Side-chain changes in a nanobody directed at a CENP-V/GFA domain

The target is a CENP-V/GFA domain-containing protein from Pseudomonadota, with the sequence: MSKIYTGGCLCGSIRFTATNPNNSHTCSCDICRKHTGAPTVVWIEFNAGNVEWTGKSGKPTTWRSSDTSSRAFCQQCGSSVGAIDDAPVIALLVGGFDDPNDADLAPEFHSFTDMQPTWWQKEVN

The binder is a nanobody, numbered sequentially along its chain, and starts as: DVQLVESGGGLVQAGGSLRLSCAASGFTFSRHNMYWGRQAPGKGREWVSFIGFRGKLIAYASSVKGRFTISRDNAKNTLYLQMNNLKPEDTALYYCAKGPEYGSLGVDSWGQGTQVTVSS

The predicted pose of the binder on its target:
């Protein structure tokens, strides 16, 4: 049986359930950094049919970020939630998951590492 | 330089089949999500199918699900679209496209396209 993941925005207006996570990766491109305010973010990708929007606001608000995809966010509290491709693929930010600790959510790859701040991932003892 | 070269289009009767290929060069093919899209006359471009770089995450437009199959051969740097039970509404210029390396969603390059024409 597939594990069901849950999450949403800070205020709870946008909620989701999701199954069968794939292609967990970091992204440090400038769009990701500017949209979220974080120096890097973790995306987890799903077939769109495996994501259900369960909150009272239904589907998140979107902003068209490219020819083929939109960034998804909660209009009420501003939380970045994900990205919705014109293909039926949805990427969700790991920070929106209620329990982010499952190994299947851990990033396997790093994207745009050349755009990370130079101090990012510096070892701290 | 990124090159995406589609082939395999043509004229086919409704109910028939075609297999499209997209030969990729100028980037590490196995690290990129790949797409098929199409553009019918007088319409905007629409996506058709998606395959993740590991070949595991696969998606289809509802209009083609069950009839089209996307696949990739990372050893040959080639993307495929098997199109079965073709309908006149499938008539379009078909493009392959790539996302960024290990990428987040989205397309950063398109091919020139190959014409598929389905007669009734």
């Amino acid at each position: 049986m597939s594990k069901i993941y849950t999450g949403g925005c800070l205020c709870g207006s946008i909620r989701f359930t999701a199954t069968n996570p794939n292609n967990s990766h970091t992204c440090s491109c400038d769009i990701c950094r500017k949209h979220t305010g974080a120096p890097t973010v973790v995306w987890i990708e799903f077939n769109a049919g495996n994501v259900e929007w369960t909150g009272k606001s239904g589907k998140p608000t979107t902003w068209r970020s490219s020819d083929t995809s939109s960034r998804a966010f909660c209009q009420q509290c501003g939380s970045s939630v994900g990205a919705i491709d014109d293909a039926p693929v949805i990427a969700l930010l790991v920070g929106g998951f209620d329990d982010p600790n499952d190994a299947d959510l851990a990033p396997e790859f790093h994207s745009f590492t050349d755009m990370q701040p130079t101090w990012w991932q510096k070892e701290v003892n | 330089d990124v090159q995406l070269v589609e082939s395999g289009g043509g004229l086919v009767q409704a109910g028939g089949s075609l297999r499209l290929s997209c030969a990729a060069s100028g980037f590490t093919f196995s690290r990129h999500n790949m797409y098929w899209g199409r553009q019918a006359p007088g319409k905007g471009r629409e996506w058709v199918s998606f395959i993740g770089f590991r070949g595991k995450l696969i998606a289809y437009a509802s209009s083609v699900k069950g009839r089209f199959t996307i696949s990739r051969d990372n050893a040959k740097n080639t993307l495929y679209l098997q199109m079965n039970n073709l309908k006149p509404e499938d008539t379009a210029l078909y493009y392959c496209a790539k996302g960024p390396e290990y990428g987040s969603l989205g397309v950063d390059s398109w091919g020139q396209g190959t014409q598929v024409t389905v007669s009734s």

All structures and shifts in binding described here are computed from predicted interfaces, not measured.

The first step is L57R/G106D. Binder L57, in CDR2, rests against target N22, E45, F46 and N47, while the backbone of G106, in CDR3, hydrogen-bonds to target D85. The predicted advantage goes to the running best, here the starting design. The variant cannot be placed reliably. Arginine may suit the leucine's site poorly, or aspartate may repel D85.

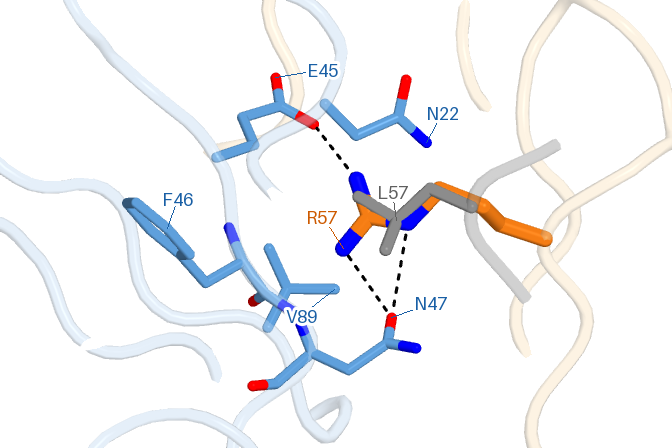
L57R beside target N22, E45, F46 and N47, with the old side chain gray, the new one orange and target residues blue. Throughout, dashed lines are the polar contacts of just the one model drawn; the text follows the consensus of the predictions, so the two can differ.

Next comes Y35H/V107L. Binder Y35, in CDR1, hydrogen-bonds to target D85 and touches A87; V107, in CDR3, meets target T68 through packing and a backbone hydrogen bond. The mutant should bind less avidly than the running best. Its position is uncertain, so contacts cannot explain the loss.

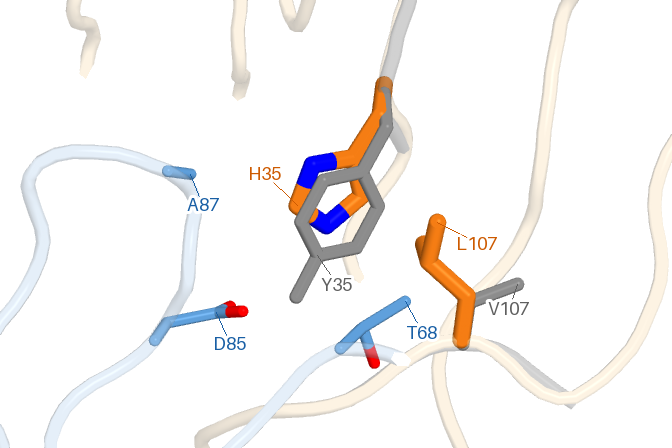
Y35H/V107L with target T68, D85 and A87.

R54K/Y102I changes a CDR2 arginine that forms a salt bridge with target E108, and a CDR3 tyrosine; both touch target F109. Bearing these substitutions, the binder is predicted to bind with about unchanged strength, and neither is kept. K54 preserves the arginine's contacts, while I102 trades F109 for target H25 and a backbone bond to S111. Binder L105 gains a backbone bond to target S69 and binder P100 leaves target F112, so gains and losses may cancel.

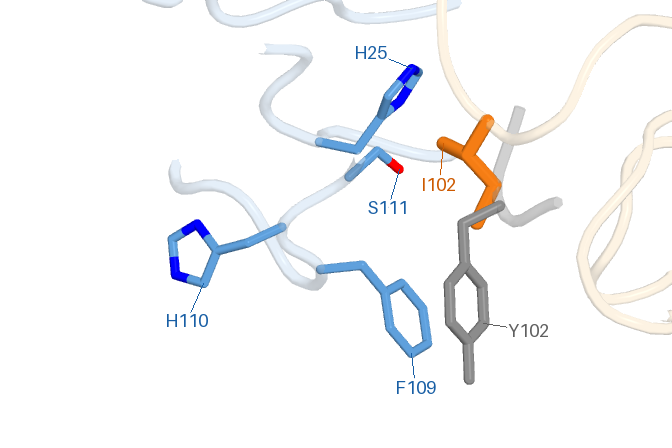
Y102I with target H25, F109, H110 and S111.

L57K alone replaces the leucine lying against target N22, E45, F46 and N47. The binder bearing it is predicted to underperform the running best by a wide margin. No dependable arrangement emerges. Despite the nearby acidic E45, a flexible, charged chain apparently cannot replace leucine's nonpolar packing.

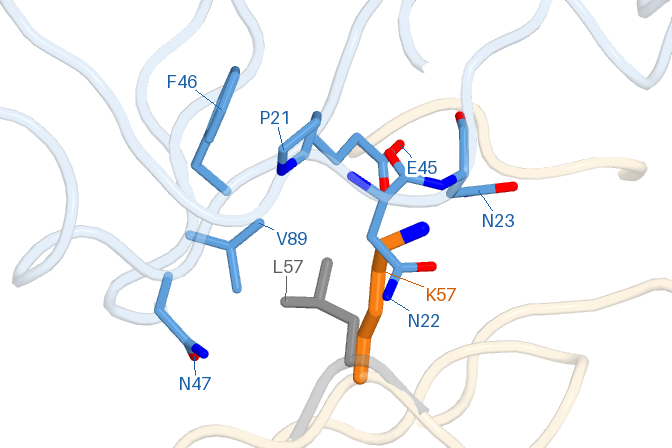
L57K laid onto the earlier design's pose, with target N22, E45, F46 and N47.

V107Y puts an aromatic ring in place of the valine touching target T68. Modelled with the target, the variant is seemingly a weaker binder. Its contacts are unresolved, though the ring may be too bulky beside this target loop.

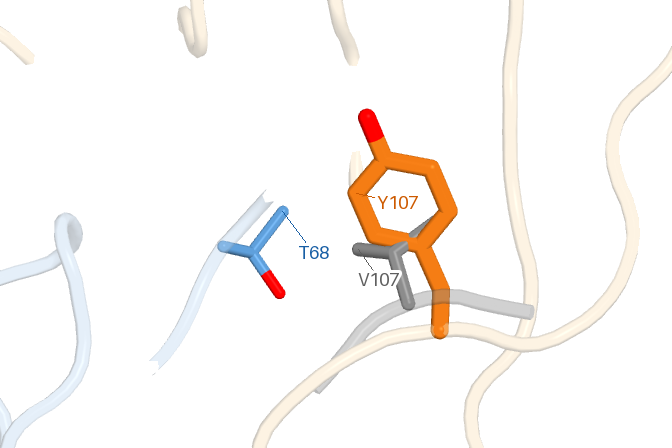
V107Y with target T68.

F53W/G106K enlarges the CDR2 ring lying against target N23 and F109, and adds a side chain where the binder backbone bonds to target D85. Predicted binding improves, and the variant becomes the running best. W53 keeps the old contacts and also reaches target H25, plausibly through its broader ring. K106 loses the backbone bond and only grazes target I31, T68, D85 and F112. Binder N33 and S104 gain hydrogen bonds to target N23 and E45 respectively, and binder F50 meets target A87, while L105 withdraws from target E45, D85 and V89. This step alone cannot divide the credit.

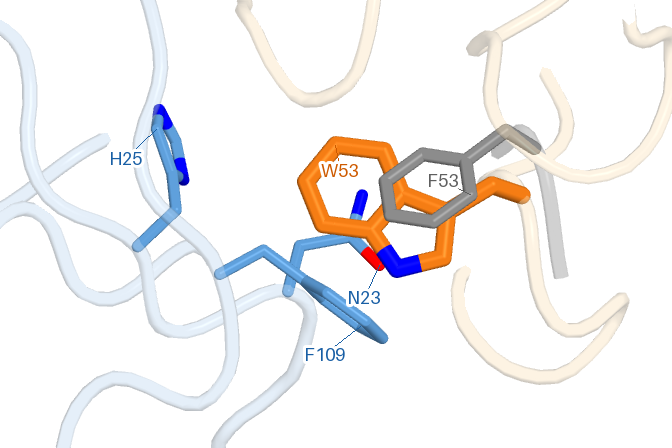
F53W with target N23, H25 and F109.

R54N replaces the arginine paired with target E108 by a short, neutral amide. The predicted advantage goes to the variant, which becomes the running best and carries F53W/R54N/G106K forward. N54 only brushes target N23 and E108, and binder Y35 loses its hydrogen bond to target D85. These contacts do not explain the gain, but the salt bridge appears dispensable.

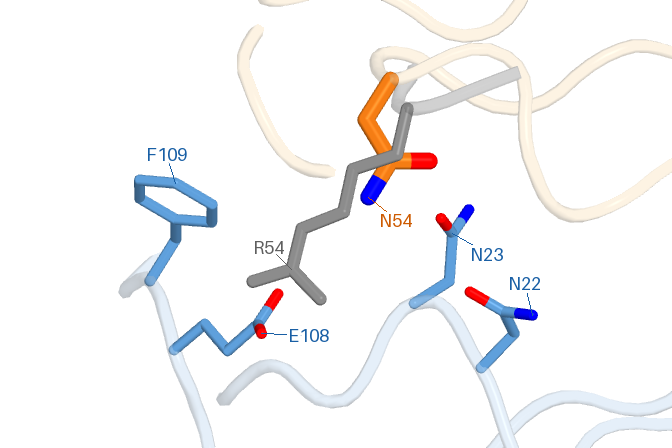
R54N with target N22, N23, E108 and F109.

K56Y alters a CDR2 lysine in marginal contact with target N22. The mutant should bind far less avidly than the running best. It has no well-defined placement, and the lysine's slight contact does not account for so large an effect.

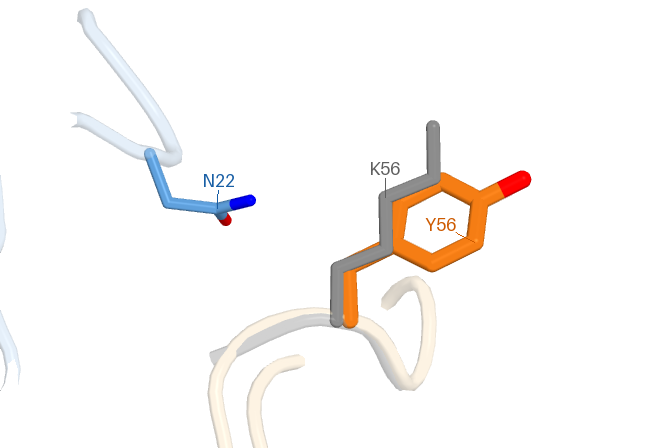
K56Y with target N22.

G103Y/L105Y introduces two rings into CDR3. G103 skims target H25 and S111, while L105 nestles against target W43, S69, A83 and A91, its backbone bonding to S66, T68 and S69. With these substitutions, the binder is expected to bind much less strongly. The complex is left unresolved; either tyrosine might crowd a closely fitted loop.

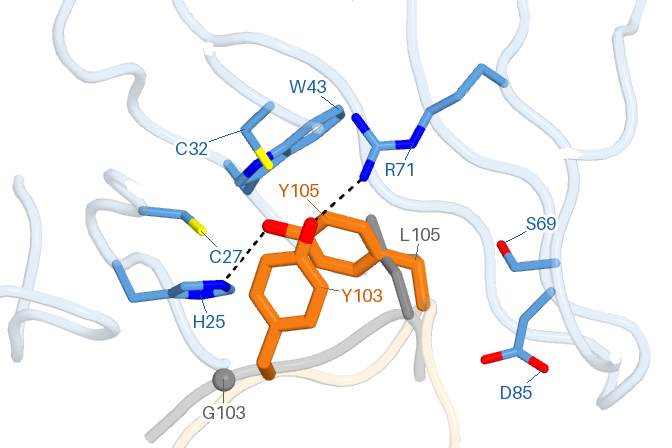
G103Y/L105Y with target H25, W43, S69, R71 and D85.

K106G restores the original glycine where lysine now lightly touches target I31, T68 and F112. The binder bearing it falls far behind the running best in predicted binding. The backbone bond to target D85 returns, as does the bond from binder Y35, and binder E101 and G103 gain backbone bonds. However, S104 loses its hydrogen bonds to target H25 and E45, and binder L57 leaves target V89. Lysine thus matters in this background, perhaps by shaping CDR3 more than by touching the target.

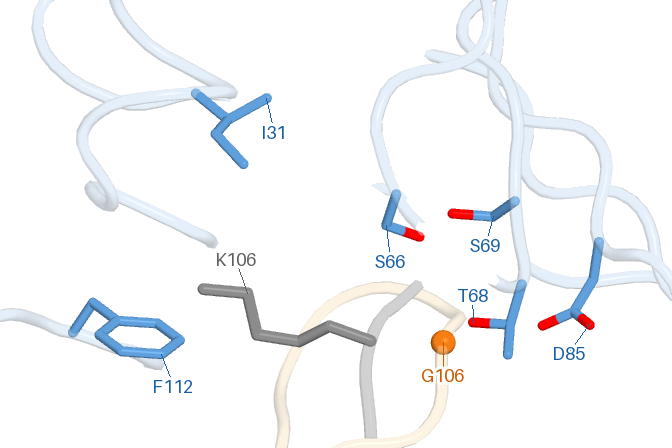
K106G with target I31, T68, D85 and F112.

L57T shortens the leucine that now contacts target N22, N23, E45, F46, N47 and V89. In the modelled complex, the variant is seemingly a far weaker binder. No trustworthy placement is found, and the smaller, more polar threonine probably cannot cover this patch.

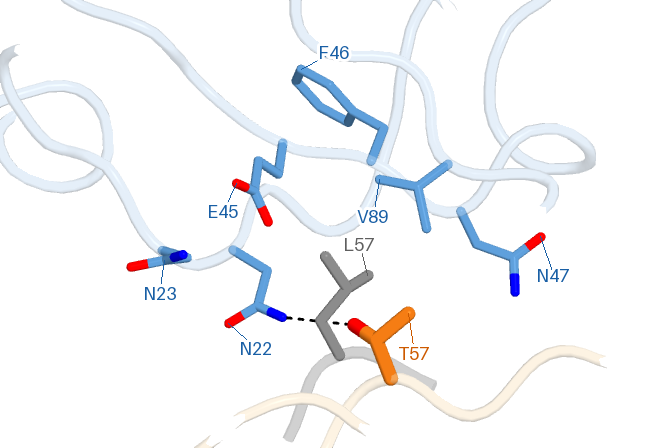
L57T with target N22, N23, E45, F46, N47 and V89.

L57W offers the same target patch a large aromatic side chain in place of leucine. Computed binding worsens sharply. The geometry is again uncertain, but taken with lysine and threonine, the result suggests that the site needs leucine's size and shape as well as its hydrophobicity.

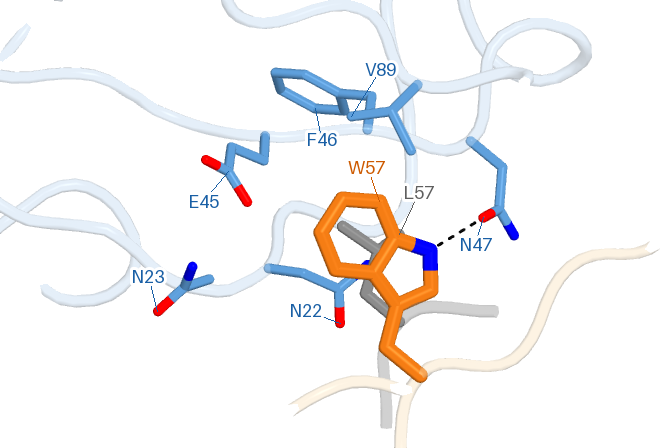
L57W with target N22, N23, E45, F46, N47 and V89.

S104F/L105K changes the CDR3 serine bonded to target H25 and E45, and the leucine seated against target W43, S69, A83 and A91. The predicted advantage lies heavily with the running best. F104 exchanges the hydrogen bonds for packing against target E45, D85, V89 and A91. K105 loses A91 and the backbone bonds to target T68 and S69. Lost polar pairing and a charge in a largely nonpolar site are both plausible costs.

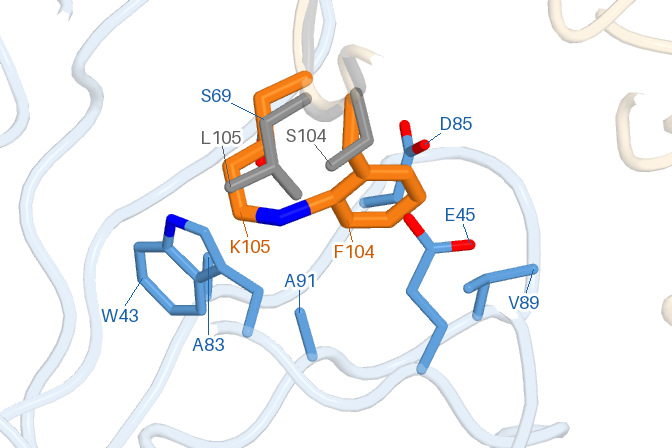
S104F/L105K with target W43, E45, S69, A83, V89 and A91.

Y35L/G103E replaces the tyrosine touching target A87 and the glycine close to target H25 and S111. The mutant should bind much less avidly than the running best. L35 makes no lasting contact. E103 hydrogen-bonds to H25, but binder W53 loses that histidine and takes over the bond to target N23 from binder N33. The new glutamate may displace more useful interactions, although its effect is not isolated.

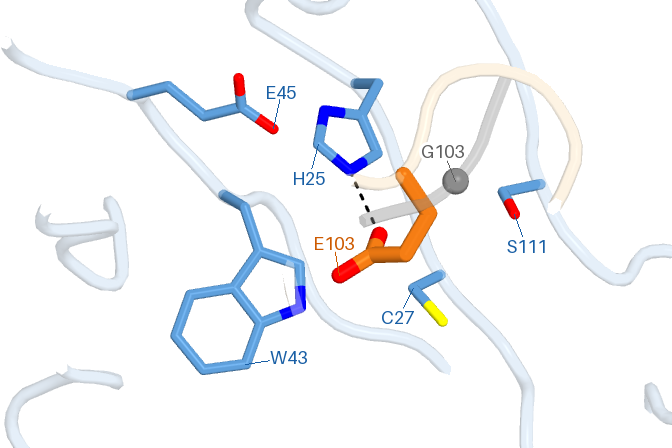
G103E with target H25, W43, E45 and S111.

N54D/L105F puts an acid at the binder position bordering target N23 and E108, and a ring at the one facing target W43, S69, A83 and A91. So substituted, the binder is predicted to bind far less strongly. D54 has no stable partner, possibly because E108 repels it. F105 retains W43, A83 and A91 but loses packing with S69 and the backbone bond to target T68, which suggests a poorer fit.

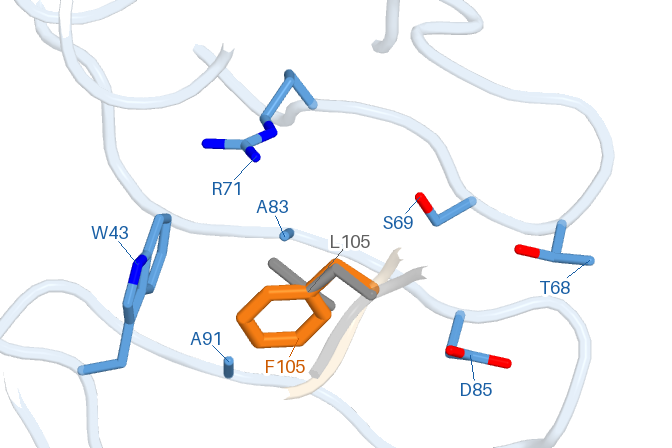
L105F with target W43, T68, S69, A83 and A91.

P100Y replaces the CDR3 proline resting on target F112. The binder bearing it is expected to underperform the running best considerably. Y100 still meets F112, yet among other rearrangements binder W53 and S104 both lose their interactions with target H25. Proline's rigidity may help organize the loop.

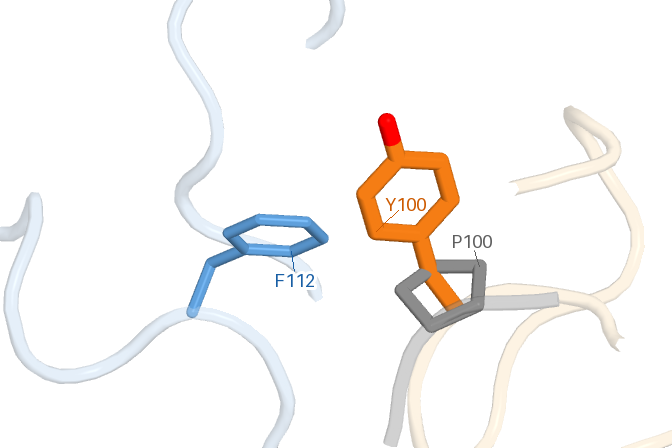
P100Y with target F112.

W53P exchanges the tryptophan spanning target N23, H25 and F109 for proline. As modelled, the variant appears a much weaker binder. P53 reaches only N23, and binder N33, L57 and L105 also shed interactions. The missing aromatic surface is a likely cause, perhaps compounded by a constrained CDR2 backbone.

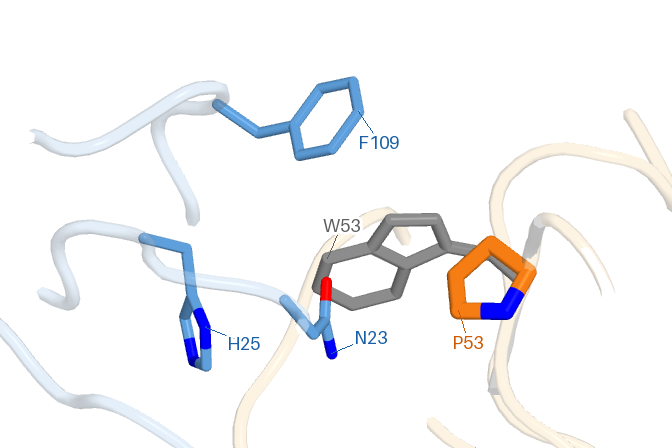
W53P with target N23, H25 and F109.

N33L/F50Y changes the CDR1 asparagine bonded to target N23 and the CDR2 phenylalanine against target A87 and V89. Predicted binding worsens greatly. L33 finds no consistent contact, while Y50 keeps its packing and adds a hydrogen bond to target E45. Binder Y35 and L57 lose target A87 and F46 respectively, so the new bond apparently cannot offset the combined losses.

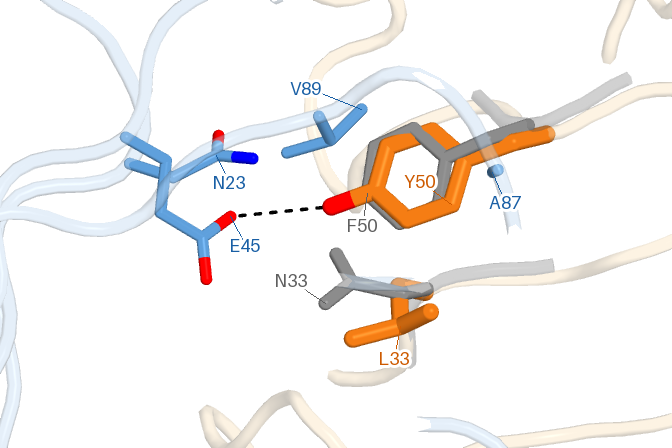
N33L/F50Y with target N23, E45, A87 and V89.

The best design overall carries F53W/R54N/G106K and is predicted to bind far better than the start, through an interface modelled with moderate confidence. Its sequence is: DVQLVESGGGLVQAGGSLRLSCAASGFTFSRHNMYWGRQAPGKGREWVSFIGWNGKLIAYASSVKGRFTISRDNAKNTLYLQMNNLKPEDTALYYCAKGPEYGSLKVDSWGQGTQVTVSS

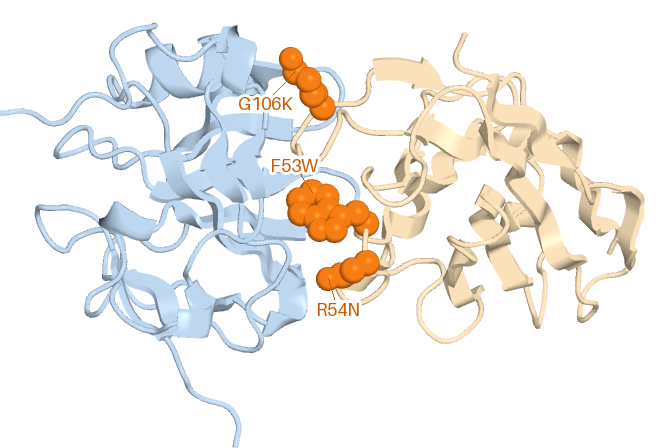
The whole final complex, with the target pale blue, the binder pale orange and side chains differing from the start as orange spheres.

The predictions favor a binder that engages this target mainly through CDR2 and CDR3. In CDR2, they favor a broad aromatic side chain, tryptophan, at 53, across target N23, H25 and F109, and leucine at 57, against the target strand from E45 to N47. Neutral asparagine is preferred to arginine at binder position 54. In CDR3, proline at 100 is preferred to tyrosine, and lysine at 106 to glycine, despite its sparse contacts. Paired changes suggest, less firmly, keeping leucine at 105 against target W43, A83 and A91, a small hydrogen-bonding serine at 104 for target H25 and E45, glycine at 103, and the CDR1 asparagine at 33 for target N23.

The predictions disfavor positively charged, small polar or bulky replacements at binder position 57, proline at 53, and tyrosine at 56 or 107; every variant that adds a ring to CDR3 also fares worse. Nor do they reward polar contacts for their own sake: the favored design does without the salt bridge to target E108 and the hydrogen bonds to target D85, while keeping binder W53 and S104 together on target H25.